Target, a DUF302 domain-containing protein from Streptomyces: MTAPRTITLSTVDHGNVTVPEPSWCTGHDGQQPGHRVDIVHKGPDIVLGFLGAEVLAAGLAQCPFTTVAGPELGGPTVGVSVYPPGRVLTPVALYDLAATLDTYADRLRALADELTAILAGGEH

Starting nanobody (both chains numbered sequentially): QVQLVETGGGLVQPGGSLRLSCTASGFNFDNFGMNWVRQAPGKGLEWLSGIDDRGGYTSYADSVKGRFTISRDNAKNTLYLQMNSLQPDDTAVYFCARAKHPLGPIGRDEIAYWGQGTQVTVSS

This is the structural model for those sequences.
Amino acid sequence: MTAPRTITLSTVDHGNVTVPEPSWCTGHDGQQPGHRVDIVHKGPDIVLGFLGAEVLAAGLAQCPFTTVAGPELGGPTVGVSVYPPGRVLTPVALYDLAATLDTYADRLRALADELTAILAGGEH
Amino acid sequence: QVQLVETGGGLVQPGGSLRLSCTASGFNFDNFGMNWVRQAPGKGLEWLSGIDDRGGYTSYADSVKGRFTISRDNAKNTLYLQMNSLQPDDTAVYFCARAKHPLGPIGRDEIAYWGQGTQVTVSS
């Protein structure tokens, strides 16, 4: 493995901070200086849209100095940022979300069958 | 320090439109979800809309859905709210608001900073 690329970012509280720049990061151009704790690397988003509504958005992310913690959260390591939850998830948590979405799709199909029966006058 | 400056308010007739802008400084704008909230005279804060850090996910309160559109331009550190079909009940001070943490949840209870606001008055 080659040495990681780095980037130097200005901060308002720690001067210039040099961090690894992941290959998937889309960059930091044009950013104003912020706090070191708020440094973020972000990859491209994938978006689930339906009828003009944006239902989910997800992408690779890393907040190397974050203090946000939890059992499903990646902390300062690489994870996946997901909205609407507003969480940066571990691989296990992301697979769990995917399985939940699979199950929800089945529930939508069952509800569509129920609606079809109602509209056909099957309500008793 | 974190600064959010709202502009674009004013007096408009019922049925009219306004576009609000919010210029951000003092933090890494493109790492944070953003919100619009308003406060009508004698009332509490009402959350209107939120947008994730790169604009891949948006959400709206029922009271403004279909009439208001949130957007952002990260290259300009600017958040926007396009308001159409304005009615007297939309009269309020409108605030641009930043989420608590980078890539964190958006919504009323997740706001850490907001601006001084811009007045919108809808009157004949």

All structures and binding changes here are computed predictions, not laboratory measurements.

## Design 1: Gly56 and Arg108

Mutating the nanobody's glycine 56 to histidine and arginine 108 to leucine ranks better than the start. Gly56 only grazes the target, whereas His56 hydrogen-bonds to target Asp45 and packs against it and Val47. Position 108 makes no lasting contact either way, so histidine is the likelier contributor. Both mutations enter the running best.

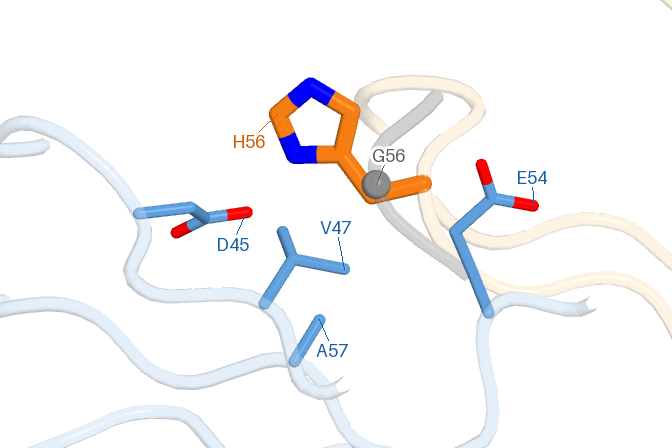
Glycine 56 to histidine near target Asp45, Val47 and Glu54, with the old residue gray, the new orange and the target blue. Throughout, dashed lines are the polar contacts of just the one model drawn; the text follows the consensus of the predictions, so the two can differ.

## Design 2: Phe27 and Asn31

Phenylalanine 27 to glutamine with asparagine 31 to aspartate is predicted to weaken binding greatly. Asp31 forms a salt bridge with target Lys42, but cannot donate asparagine's hydrogen bond to the target's Asp38 backbone. Binder positions 24 and 27 also lose their backbone hydrogen bonds to target Gln32.

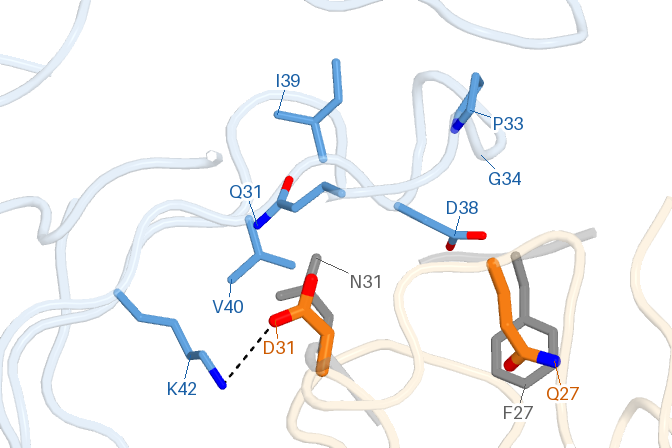
Asparagine 31 to aspartate and phenylalanine 27 to glutamine, near target Pro33, Asp38 and Lys42.

## Design 3: Asp53, Arg54 and His56

Aspartate 53 to alanine, arginine 54 to glycine and histidine 56 to tyrosine together rank far worse. The salt bridges from Asp53 to target Lys42 and from Arg54 to target Asp45 disappear. Tyr56 touches more residues than histidine but lacks its hydrogen bond.

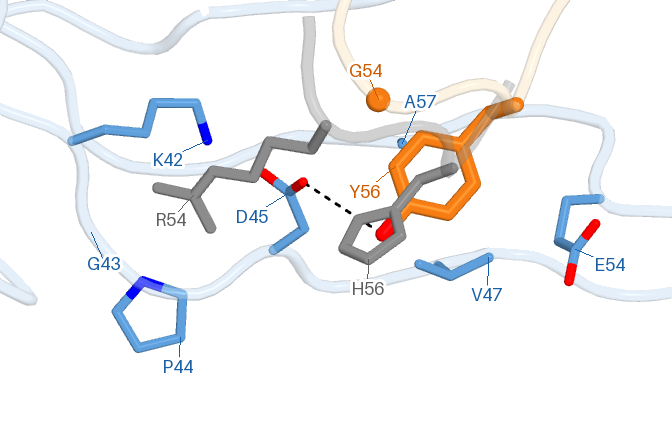
Histidine 56 to tyrosine and arginine 54 to glycine, near target Lys42, Asp45 and Val47.

## Design 4: Asp53 and Arg54

With just aspartate 53 to alanine and arginine 54 to glycine, predicted binding is far weaker than the running best's. The pair is therefore damaging even without Tyr56, probably because it removes both salt bridges.

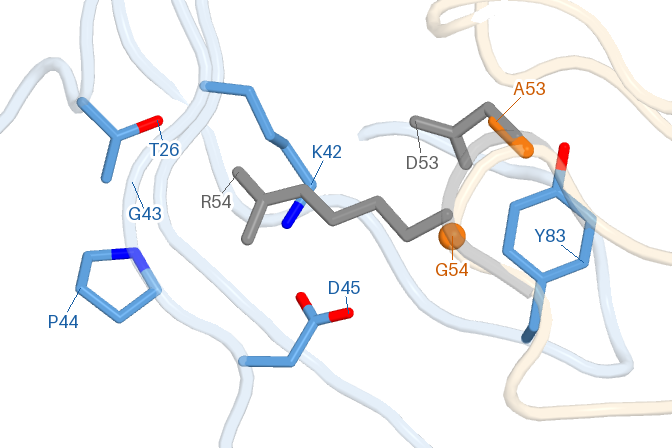
Arginine 54 to glycine and aspartate 53 to alanine, near target Lys42, Asp45 and Tyr83.

## Design 5: Asp53 and Pro105

Aspartate 53 to lysine plus proline 105 to isoleucine ranks far worse. No reliable binding arrangement emerges, so the new contacts are unknown. Lysine may repel target Lys42, aspartate's former partner, while losing proline may loosen the loop beside target Gly86.

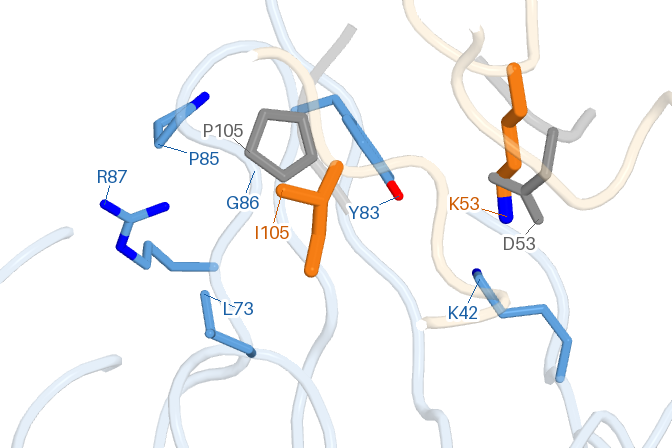
Proline 105 to isoleucine and aspartate 53 to lysine, with target Lys42, Tyr83 and Gly86.

## Design 6: Pro102, Gly104 and Pro105

Changing proline 102 to tyrosine, glycine 104 to leucine and proline 105 to alanine is predicted to be severely damaging. The original residues meet target Asp38, Val40, Tyr83 and Gly86, whereas the mutant cannot be placed with confidence. CDR3's shape may depend on rigid prolines and a pliable glycine.

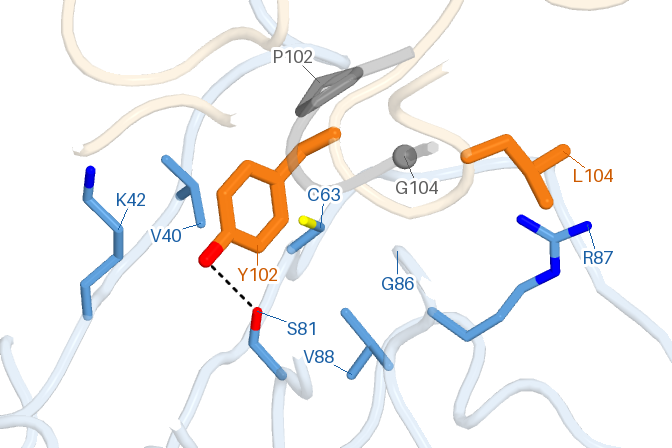
Proline 102 to tyrosine and glycine 104 to leucine, with target Val40, Gly86 and Val88.

## Design 7: Asp30 and His56

Predicted binding is sharply reduced by aspartate 30 to serine with histidine 56 to phenylalanine. Ser30 keeps the backbone hydrogen bond to target Lys42 but lets go of target Gln31. Phe56, lacking histidine's polar nitrogens, leaves target Asp45 and Val47 for target Glu54, Leu56 and Ala57. Either change could be responsible.

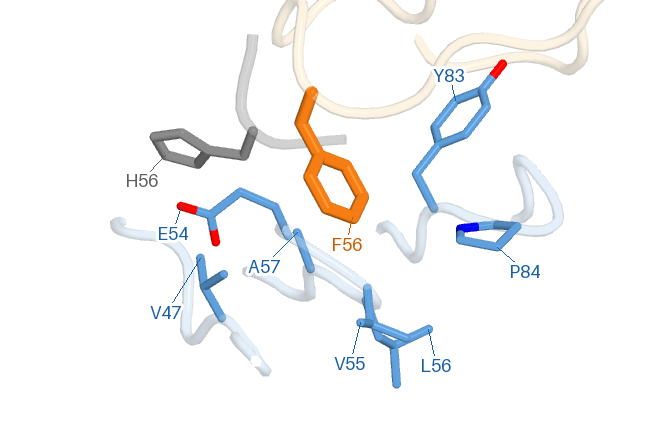
Histidine 56 to phenylalanine, near target Glu54, Leu56 and Ala57.

## Design 8: Phe29 and Phe32

Phenylalanine 29 to asparagine with phenylalanine 32 to tyrosine ranks far worse. Tyr32 adds a hydrogen bond to target Asp38, but binder Ala24 and Phe27 lose theirs to target Gln32. Phe29 hardly meets the target, so it may instead support CDR1 from within.

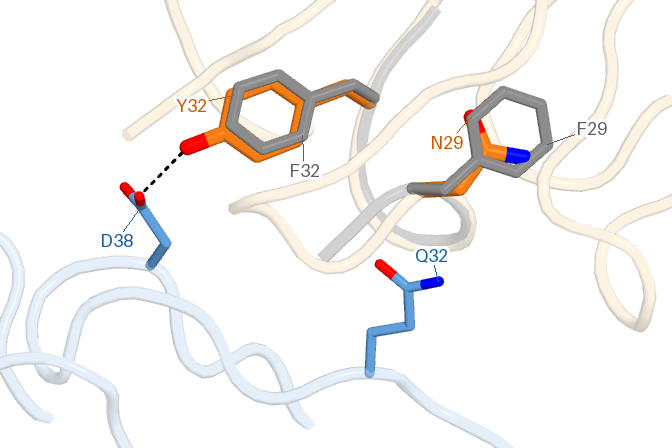
Phenylalanine 32 to tyrosine and phenylalanine 29 to asparagine, near target Gln32 and Asp38.

## Design 9: Asp30 and Tyr57

Aspartate 30 to glutamate and tyrosine 57 to aspartate leave predicted binding much weaker. Glu30 preserves aspartate's contacts, which points toward position 57. There, aspartate still touches target Tyr83 but loses Pro84, and may bring unfavorable charge near the target's Glu54.

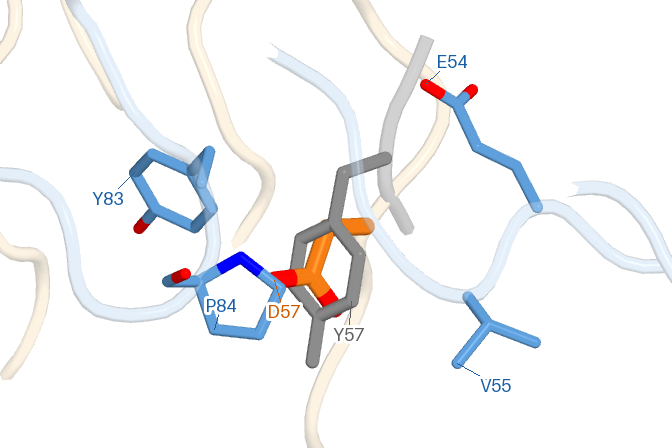
Tyrosine 57 to aspartate, near target Glu54, Tyr83 and Pro84.

## Design 10: Asn28, Asn31 and His56

Asparagine 28 to serine, asparagine 31 to valine and histidine 56 to valine are predicted to be tolerated together, ranking about the same. The valines give up hydrogen bonds to target Asp38, Lys42 and Asp45. New bonds may compensate: Ser28 reaches the target's Gln32 backbone, Asp53 its Tyr83, and Arg54 its Glu54. The running best stays unchanged.

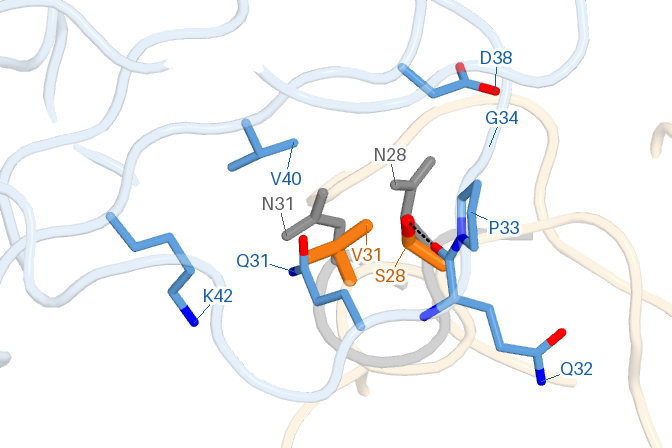
Asparagine 28 to serine and asparagine 31 to valine, near target Gln32, Asp38 and Val40.

## Design 11: Arg54, Tyr57 and His101

Combining arginine 54 to glycine, tyrosine 57 to phenylalanine and histidine 101 to tyrosine ranks worse. Gly54 abandons target Lys42, Gly43 and Asp45, and Tyr101 keeps target Val68 but loses Leu73. Broader packing by Phe57 apparently does not make up the difference.

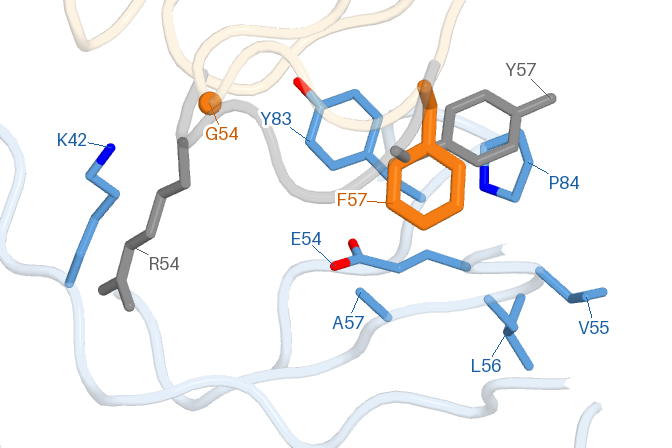
Tyrosine 57 to phenylalanine and arginine 54 to glycine, near target Lys42, Val55 and Tyr83.

## Design 12: Gly26 and Ile106

Glycine 26 to arginine with isoleucine 106 to phenylalanine is predicted to strengthen binding. Both old residues only skim the target. Arg26 now makes a backbone hydrogen bond to target Gln32, and Phe106 rests against target Tyr83, plausibly a favorable aromatic pairing. Their contributions cannot be separated, and both join the running best.

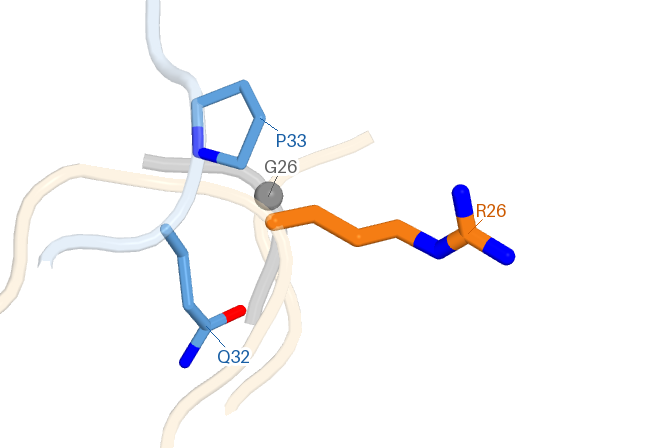
Glycine 26 to arginine, near target Gln32 and Pro33.

## Design 13: Gly33 and Leu103

With glycine 33 to tryptophan and leucine 103 to serine, predicted binding is greatly reduced. Leu103 packs against target Val40 and Val88 and makes a backbone hydrogen bond to Tyr83, all of which serine trades for a bond to target Ser81. Losing that hydrophobic anchor may outweigh Trp33's new packing against target Tyr83 and Gly86, or tryptophan may itself crowd the site.

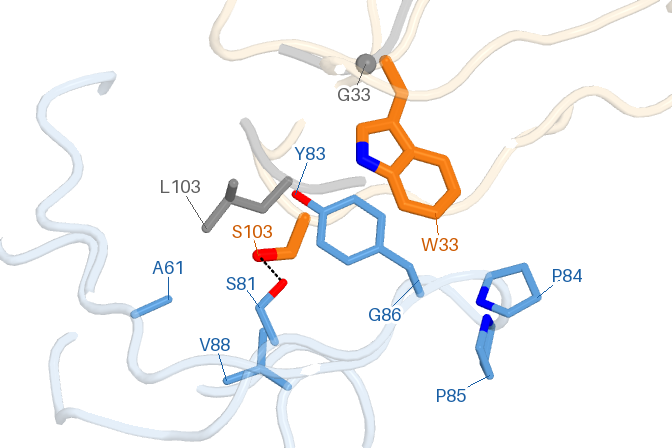
Leucine 103 to serine and glycine 33 to tryptophan, near target Ser81, Tyr83 and Val88.

## Design 14: Gly33, Asp52 and Gly55

Glycine 33 to alanine, aspartate 52 to asparagine and glycine 55 to serine improve predicted binding. Asn52 keeps the packing against target Tyr83 while removing a negative charge near target Asp45. Relieved repulsion is a plausible cause, though Ala33 and Ser55, which only brush the target, may stiffen their loops. All three carry forward.

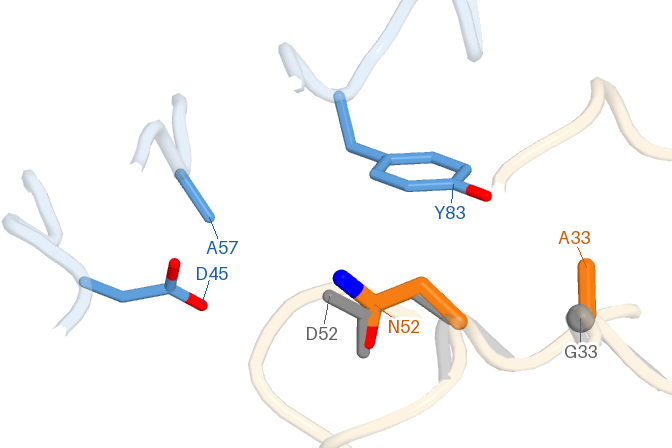
Aspartate 52 to asparagine and glycine 33 to alanine, near target Asp45, Ala57 and Tyr83.

## Design 15: His56 and Pro105

Histidine 56 to leucine plus proline 105 to glycine ranks worse. Leu56 still packs against target Asp45 and Val47, but its side chain cannot hydrogen-bond. Gly105 largely loses proline's contact with target Gly86 and Arg87 and may leave CDR3 more mobile.

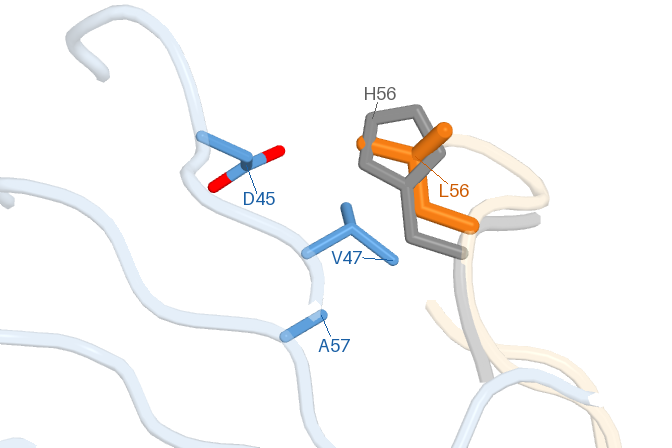
Histidine 56 to leucine, near target Asp45, Val47 and Ala57.

## Design 16: Asn28 and Phe32

Mutating asparagine 28 to aspartate and phenylalanine 32 to asparagine is predicted to be very damaging. Target Asp38 loses both Phe32's packing and Asn31's hydrogen bond. Asp28 gains a hydrogen bond to target Gln31, and binder Arg98 a salt bridge to Asp38, but these seem poor substitutes for the ring.

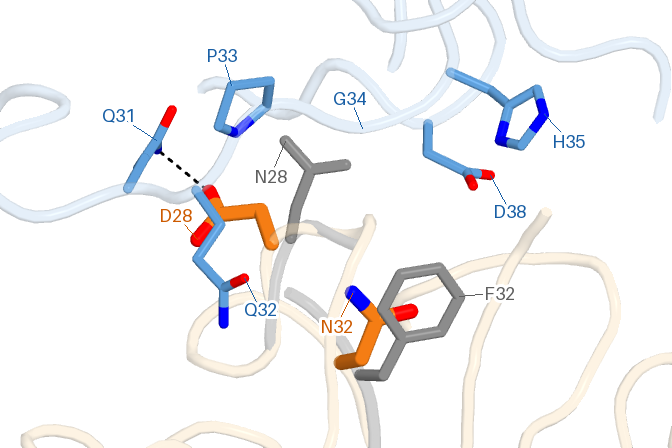
Asparagine 28 to aspartate and phenylalanine 32 to asparagine, near target Gln31 and Asp38.

## Design 17: Arg26, Asp30 and Arg54

After arginine 26 to threonine, aspartate 30 to asparagine and arginine 54 to glutamate, predicted binding is essentially unchanged. Position 26 stays peripheral, and Asn30 keeps aspartate's contacts. Binder Glu54 loses arginine's hydrogen bond to target Gly43 but turns a like-charge approach to target Lys42 into a salt bridge, perhaps an even trade. None is carried forward.

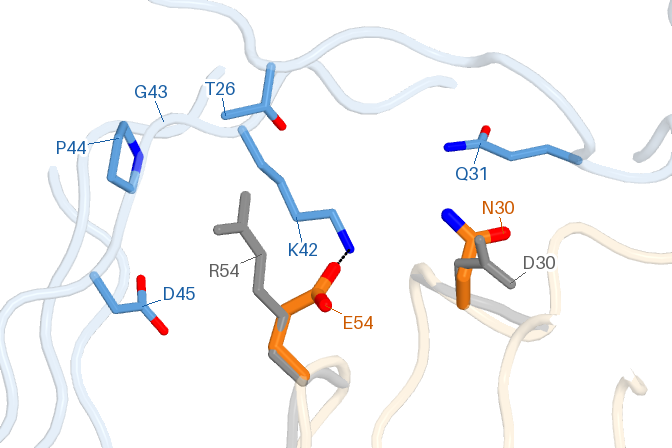
Arginine 54 to glutamate and aspartate 30 to asparagine, near target Gln31, Lys42 and Gly43.

## Design 18: Asn31 and His56

Asparagine 31 to methionine with histidine 56 to tyrosine ranks far worse. The larger side chains replace hydrogen bonds to target Asp38, Lys42 and Asp45 with packing alone. Binder Asp53 also loses its salt bridge to Lys42, suggesting that the added bulk disturbs this polar network.

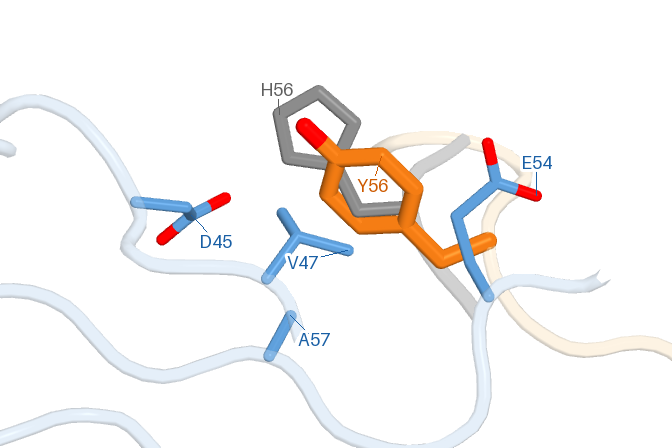
Histidine 56 to tyrosine, near target Asp45, Val47 and Glu54.

## What this target wants

Design 14, which includes the mutations of designs 1 and 12, is the overall best. It ranks far better than the start and has a confidently predicted interface.

Final nanobody: QVQLVETGGGLVQPGGSLRLSCTASRFNFDNFAMNWVRQAPGKGLEWLSGINDRSHYTSYADSVKGRFTISRDNAKNTLYLQMNSLQPDDTAVYFCARAKHPLGPFGLDEIAYWGQGTQVTVSS

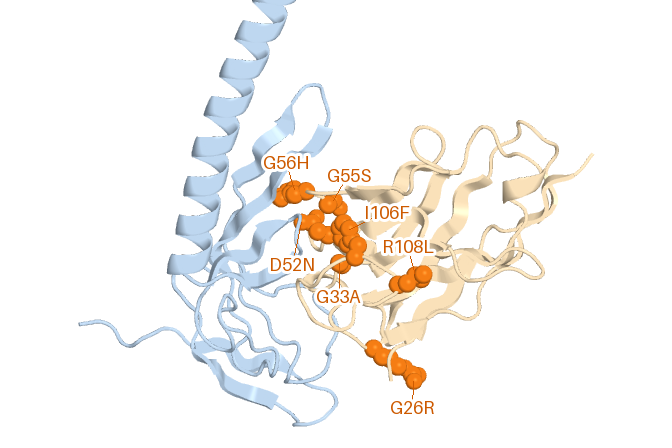
The final complex, with the target pale blue, the binder pale orange and side chains that differ from the start as orange spheres.

In CDR2, the predictions favor matching the charges of target Lys42 and Asp45 with an acid at 53, a neutral amide at 52 and a hydrogen-bonding histidine at 56. Position 54 accepts arginine or glutamate. Around target Val40, Tyr83 and Val88, they favor hydrophobic Leu103 in an intact Pro102 to Pro105 turn, with aromatic rings at 57 and 106. In CDR1, they favor Asn31 and Phe32 against target Asp38, with Phe27 and Phe29 retained.

The predictions argue against glycine at 54, alanine or lysine at 53, phenylalanine or tyrosine at 56, and polar replacements for Leu103 or the CDR1 phenylalanines. Valines at 31 and 56 are tolerated in one combination, so the hydrogen bonds there are not indispensable. Because every design changes several residues, these single-position preferences remain inferences.